Scientist: The target is a META domain-containing protein from Cellulomonas, and the binder is a nanobody, numbered sequentially along its chain.

Target: MSGLAGTWTVVRIGTAATAEGAQGRPSLTFEGDGQVFGYGGVNRLRGTWTLDVDRLAFGPVVATRMAGPDDVTATETALLALLARPARLTLQGGPDHAVLHGVDGTEAELVREVGA

Starting binder: QVQLQESGGGLVAAGGSLRLSCAASGNLASFPLVGWYRQAPGKERELVASILNDGDTDYADSVKGRFTISRDNAKNTVYLAMASLKPEDTAVYYCAATDSKIIEFPPRDEDEYDYWGQGTQVTVSS

Folding the sequences together gives this model.
Amino acid sequence: MSGLAGTWTVVRIGTAATAEGAQGRPSLTFEGDGQVFGYGGVNRLRGTWTLDVDRLAFGPVVATRMAGPDDVTATETALLALLARPARLTLQGGPDHAVLHGVDGTEAELVREVGA
Amino acid sequence: QVQLQESGGGLVAAGGSLRLSCAASGNLASFPLVGWYRQAPGKERELVASILNDGDTDYADSVKGRFTISRDNAKNTVYLAMASLKPEDTAVYYCAATDSKIIEFPPRDEDEYDYWGQGTQVTVSS
């Protein structure tokens, strides 16, 4: 899936819209060289990614050790849980809207950022 | 499962140097975080140094500038080069590793490590 490269806002995890942290909503930036960077709502994140057809997998994700408000922390925890296991990626009506389907049925909805 | 085995400890005069080795029984590259801890008699076990697979390191303030952690994934070995040793460095030194998918760095405490060696004694004489 060569179209995954770029920066995406994570707008929903499960049934909940993602909380906005001090630096904005959670985001993931997929680099063409297999690196991924992000913001979980509290902490900065980094790791690697691979995509085999629609199977998106991450290497170990390294996070900073900041604390934050309960709602933002819960969002970040849910995001990290999703990244810890492979997910199925689907596009929703175009290249700028995607859903990650976790192995436990949890979904994350991603929207491509403009100008990223 | 993985086994970690430390070596290289011993008795050394103050101001001296030692290099500790930690041999891993499995593929060290599959452990994104490895580190060294030490425990002096009557004290809590404390972090000495840690290293990520990408080469980022973290050191306790008490050893900065004197100790260097490194890893050689091809040899499945982690090293701790210790220089300018002081009697206060006297302790049992433990190698530790984790294969967790989510890593906090710098590491906060020893609960972040899943695998531990049996330790090697370092004694620094005054």

How does it sit?

Colleague: All structures and outcomes here are computed, so they are plausible but unmeasured. The binder's CDR3 runs alongside a target strand, pairing backbones with Val61 and Ala63, while its Ile102 nestles against target Val61, Leu80 and Ala84. Binder Pro32 rests on target Pro60, and Leu52 on Val62. CDR2's Asp54 and Asp56 form salt bridges with target Arg46, and CDR3's later residues meet target Arg65. This design is the initial template, which any improved variant replaces.

Scientist: True or false: the binder variant Asp54Lys+Ile102Leu+Pro107Ser is predicted to bind less tightly than the template.

Colleague: True, far less, with no reliable placement. Lysine puts a positive charge where aspartate pairs with target Arg46, making repulsion a suspect. Leucine also reshapes a hydrophobic contact, while Pro107 only grazes target Arg65.

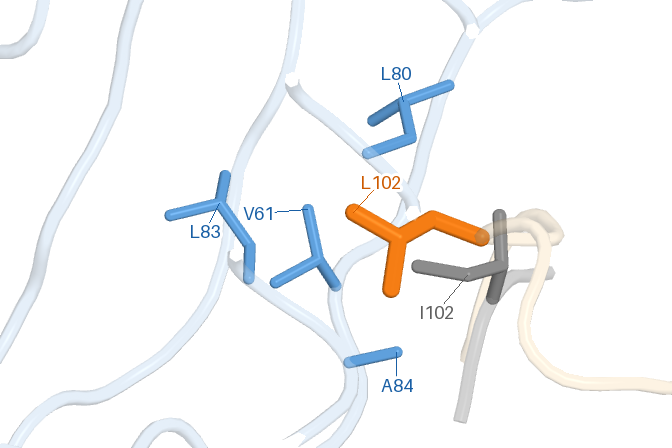
Ile102Leu near target Val61, Leu80 and Ala84, with the old side chain gray, the new one orange and target residues blue. The close-ups each come from a single predicted structure, whose polar contacts are dashed; the text goes by what most predictions agree on, which may be fewer bonds.

Scientist: What would you anticipate from Phe105Tyr+Tyr113Phe?

Colleague: A predicted improvement, and both mutations enter the template. Tyr105 keeps the backbone pairing with target Ala63, and neither residue at 113 makes lasting contact. Binder Glu104 gains a backbone hydrogen bond to target Arg65, though either mutation could be responsible.

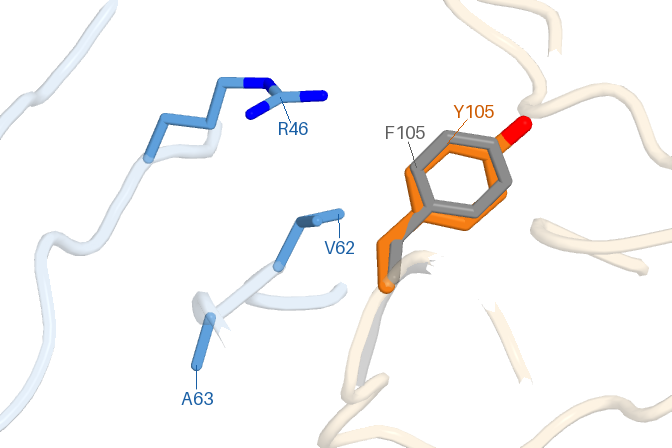
Phe105Tyr beside target Arg46, Val62 and Ala63.

Scientist: Does Leu52Val+Tyr105Arg+Pro106Glu bind less or more avidly?

Colleague: Much less, by prediction, with no dependable pose. Valine shortens the side chain covering target Val62, arginine brings positive charge to an arginine-bearing surface, and glutamate removes a rigid proline whose backbone bonds to target Arg65. Any could contribute.

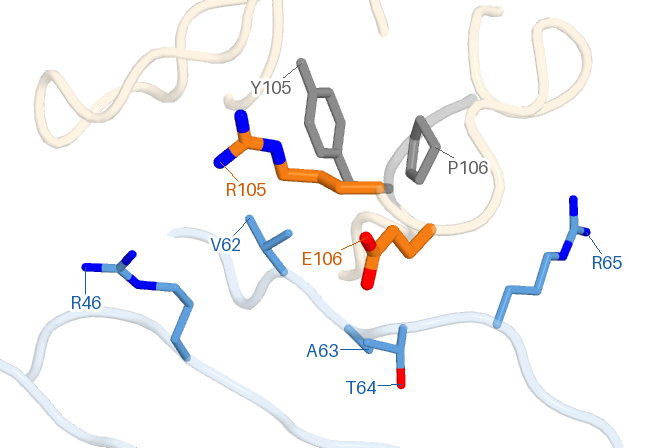
Tyr105Arg+Pro106Glu with target Arg46, Val62, Ala63 and Arg65.

Scientist: True or false: Glu104Met weakens predicted binding.

Colleague: False; it strengthens it and joins the template. The glutamate's salt bridge to target Arg65 goes, but methionine keeps the backbone hydrogen bond and lies against both Arg65 and Ala63. Nonpolar contact apparently outweighs that exposed charge pair.

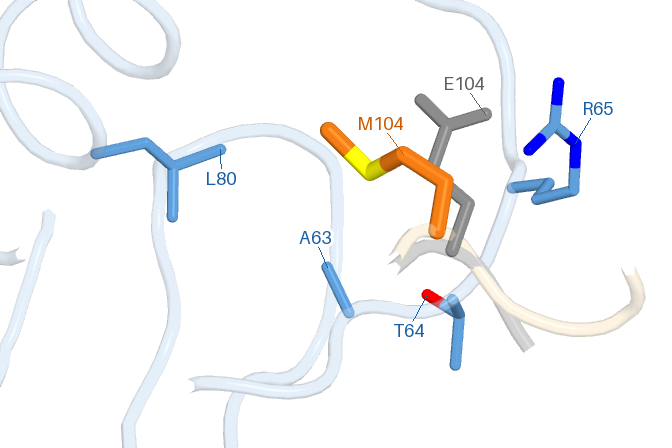
Glu104Met near target Ala63, Thr64 and Arg65.

Scientist: What do you expect from Lys101Met+Ile102Gly+Glu112Asp?

Colleague: A steep predicted decline, with the binder's position uncertain. Glycine strips away the side chain touching target Val61, Leu80 and Ala84, a likely cause. However, methionine also alters a contact with Ala84, and aspartate shortens binder Glu112, which in this template forms a salt bridge with target Arg65.

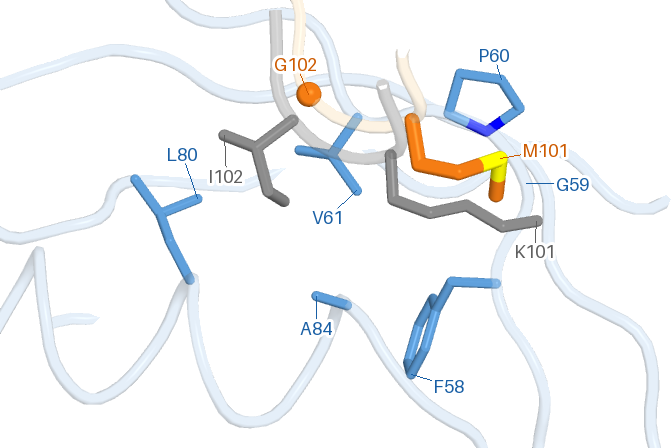
Lys101Met+Ile102Gly with target Val61, Leu80 and Ala84.

Scientist: Is Ser100Arg+Arg108Gln a weaker or stronger binder?

Colleague: About equal in the prediction, so the template stays. Either residue at 100 only brushes target Pro60. Gln108 still touches target Arg65 and removes a like-charge pairing, without evident benefit.

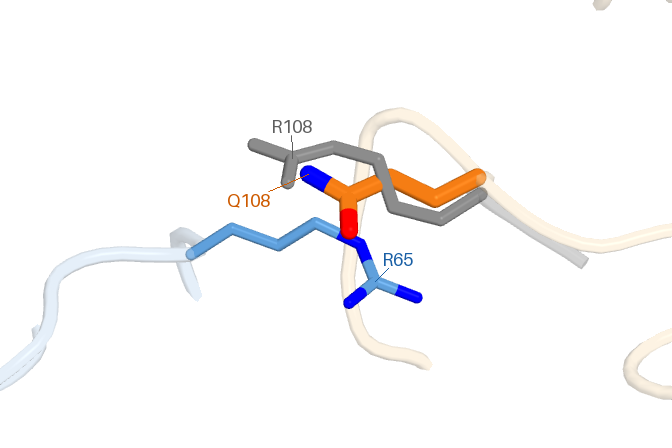
Arg108Gln beside target Arg65.

Scientist: True or false: Ser100Ala+Lys101Ser lowers predicted affinity.

Colleague: False; it is roughly unchanged, and neither is kept. Ala100 remains marginal, while Ser101 preserves the backbone pairing with target Val61 and the contact with Ala84. Lysine's length and charge seem dispensable.

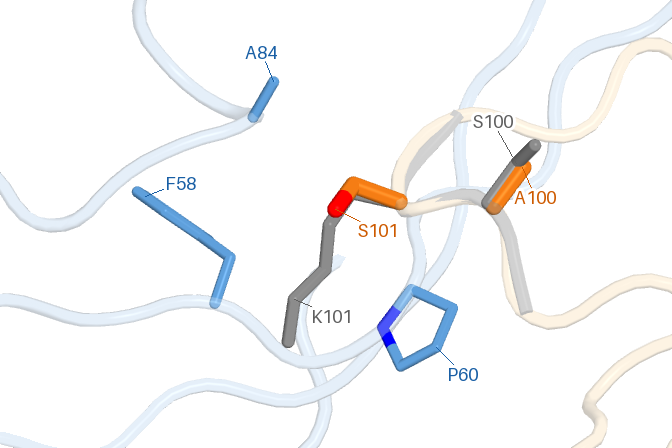
Ser100Ala+Lys101Ser near target Phe58, Pro60 and Ala84.

Scientist: What outcome would you anticipate for Asn53Leu+Lys101Pro+Tyr105Trp?

Colleague: Better predicted binding, and all three pass into the template. Position 53 has no persistent contact before or after, and Pro101 retains lysine's contacts. Trp105 keeps its pairing with target Ala63 and adds contact with Val62. Its broad ring may explain the gain, though it isn't isolated here.

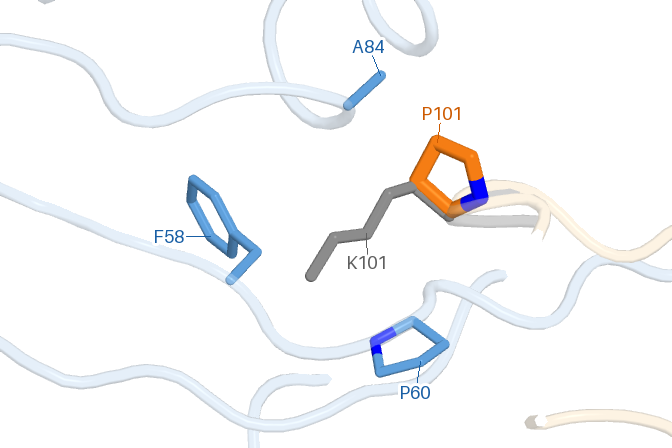
Lys101Pro near target Phe58, Pro60 and Ala84.

Scientist: Does Asp56Leu+Pro101His+Ile103Ala bind less or more avidly?

Colleague: Far less, the model suggests, and it settles on no clear pose. Leucine cannot form aspartate's salt bridge to target Arg46, alanine offers less to Val62, and histidine adds bulk near Ala84. Their effects can't be separated.

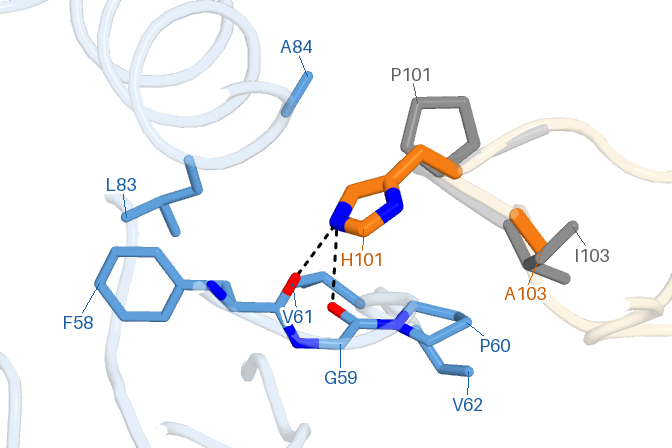
Pro101His+Ile103Ala with target Val61, Val62 and Ala84.

Scientist: True or false: Pro32Val+Ile103Met+Pro106Glu is expected to bind less tightly.

Colleague: True, by a wide margin, and its placement is unreliable. The replaced prolines meet target Pro60 and Arg65, while Ile103 pairs with the target strand. Losing two rigid residues and a strand-favoring one may loosen the binding loops.

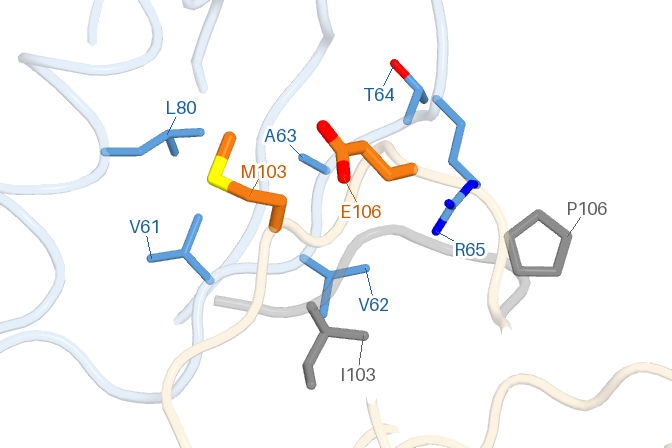
Ile103Met+Pro106Glu laid onto the template's pose, with target Val61, Val62, Ala63 and Arg65.

Scientist: What would Leu52Tyr do?

Colleague: It sharply reduces predicted binding. Tyrosine still touches target Val62, but binder Ile102 loses its contact with target Val61. The larger ring probably nudges CDR3 out of its fit.

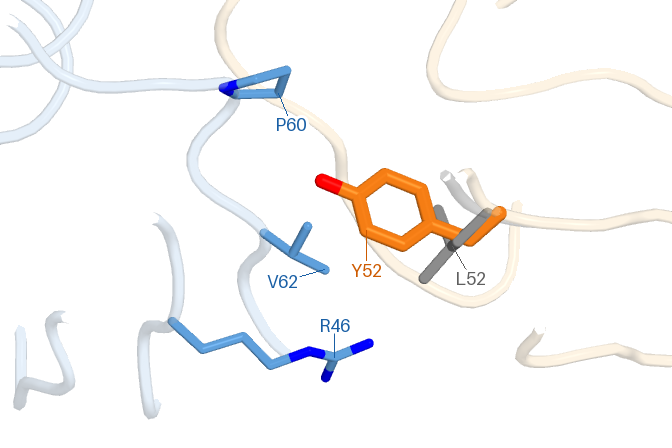
Leu52Tyr beside target Arg46, Pro60 and Val62.

Scientist: Is Asp56Ile+Ile103Tyr less or more avid?

Colleague: Much less in the prediction, with no trustworthy arrangement. Isoleucine removes a charge partner for target Arg46, and tyrosine may be too bulky where Ile103 lies against Val62.

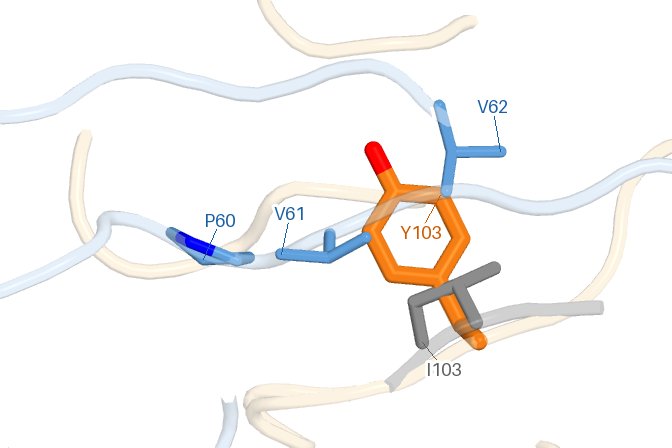
Ile103Tyr near target Pro60, Val61 and Val62.

Scientist: True or false: Trp105Gln+Glu112Trp reduces predicted affinity.

Colleague: True, greatly, leaving the pose unresolved. The variant gives up both the aromatic ring against target Val62 and the acid paired with Arg65, so either loss could matter.

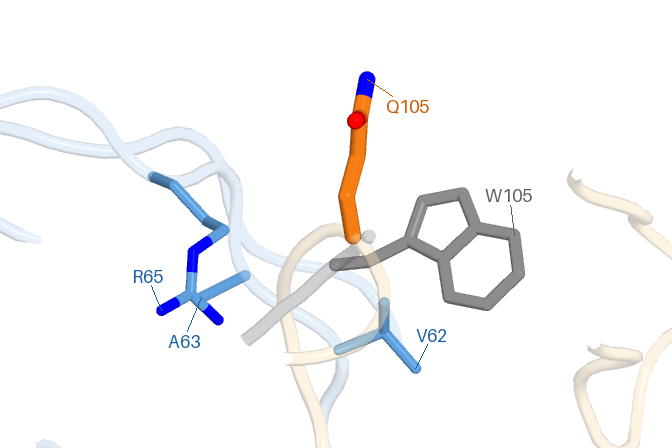
Trp105Gln laid onto the template's pose, with target Val62, Ala63 and Arg65.

Scientist: What would you anticipate from Met104Val+Trp105Phe?

Colleague: A predicted decline. Val104 still touches target Arg65 but loses the backbone hydrogen bond to it and the contact with Ala63. Phe105 keeps its backbone pairing but no longer covers Val62. Both smaller side chains seem to lack the reach.

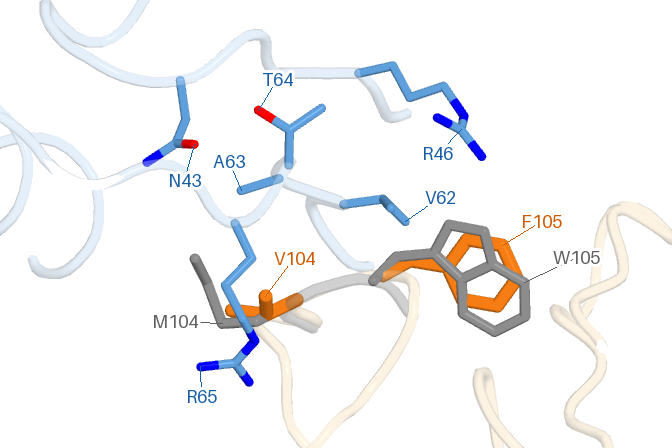
Met104Val+Trp105Phe with target Val62, Ala63 and Arg65.

Scientist: Does Asp114Val bind less or more avidly?

Colleague: About equally, by prediction, so it isn't adopted. Neither side chain at this CDR3 position steadily engages the target.

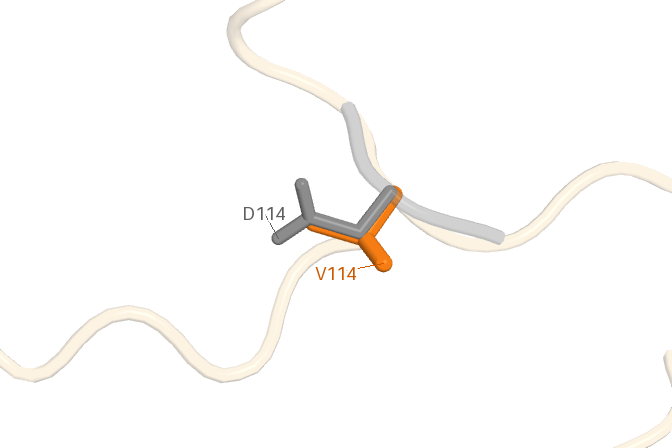
Asp114Val, with no target residue close enough to be drawn.

Scientist: True or false: Pro32Phe+Ile102Trp+Ile103Phe is modelled as a weaker binder.

Colleague: True, far weaker, with no credible docking. Large aromatics replace compact residues that fit against target Pro60, the Val61, Leu80 and Ala84 patch, and Val62. Crowding is a reasonable guess.

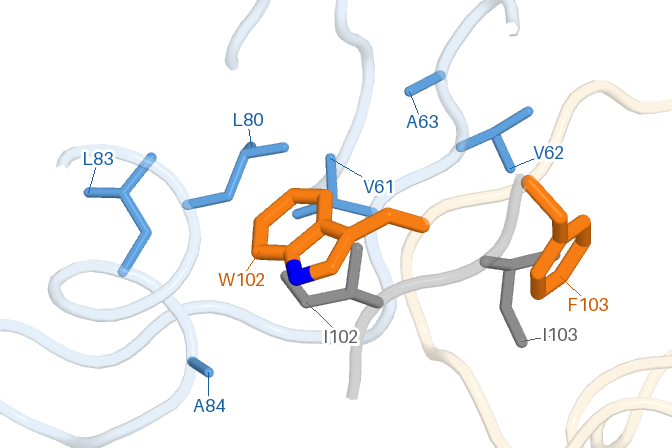
Ile102Trp+Ile103Phe with target Val61, Val62, Leu80 and Ala84.

Scientist: What do you expect from Pro101Ala?

Colleague: Essentially no predicted change, so proline stays. Alanine maintains the backbone pairing with target Val61 and the contact with Ala84, suggesting that the proline ring itself adds little.

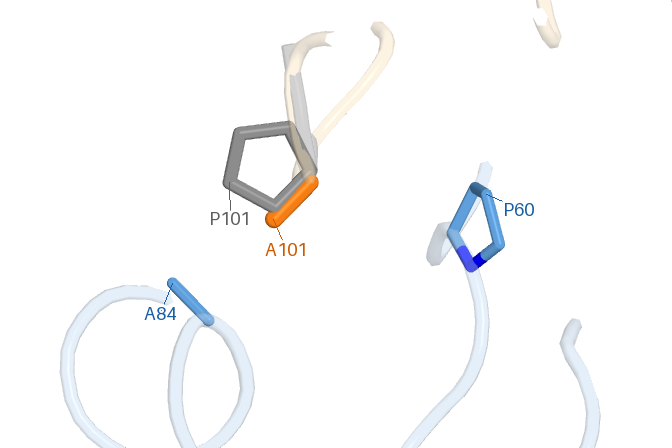
Pro101Ala near target Pro60 and Ala84.

Scientist: Is Leu52Ile+Ile102Thr less or more avid?

Colleague: Less avid, the prediction says. Ile52 still meets target Val62, but Thr102 keeps only Leu80, losing Val61 and Ala84. A smaller, polar side chain probably suits that hydrophobic patch poorly, although the mutation at 52 may contribute.

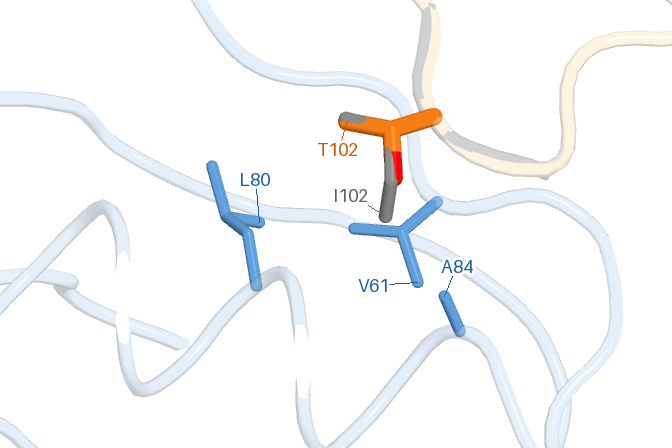
Ile102Thr beside target Val61, Leu80 and Ala84.

Scientist: Which design comes out best overall?

Colleague: The template carrying Asn53Leu+Lys101Pro+Glu104Met+Phe105Trp+Tyr113Phe. It has a confidently modelled interface and is predicted to bind far better than the start.

Final binder: QVQLQESGGGLVAAGGSLRLSCAASGNLASFPLVGWYRQAPGKERELVASILLDGDTDYADSVKGRFTISRDNAKNTVYLAMASLKPEDTAVYYCAATDSPIIMWPPRDEDEFDYWGQGTQVTVSS

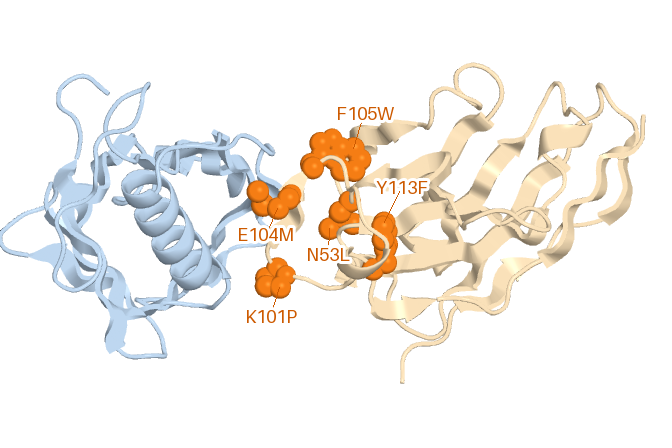
The whole final complex, with the target pale blue, the binder pale orange and side chains that differ from the start as orange spheres.

Scientist: What does this target want from a binder?

Colleague: The predictions favor a CDR3 whose residues 101, 103 and 105 pair backbones with target Val61 and Ala63, supported by well-fitted nonpolar side chains. That means isoleucine at 102 for the Val61, Leu80 and Ala84 patch, methionine at 104 across Ala63 and Arg65, and Leu52, Ile103 and Trp105 around Val62. Of these, methionine is the one gain shown by a single mutation.

They also favor keeping binder Asp54 and Asp56 opposite target Arg46, Glu112 opposite Arg65, and the prolines at 32 and 106, though these change only in combinations. Binder positions 100, 108 and 114 look tolerant, and 101 accepts lysine, serine, proline or alanine. The predictions argue against tyrosine at 52 and, less directly, against shrinking or enlarging the isoleucines at 102 and 103, trimming 104 and 105, or removing the acids that face the target's arginines.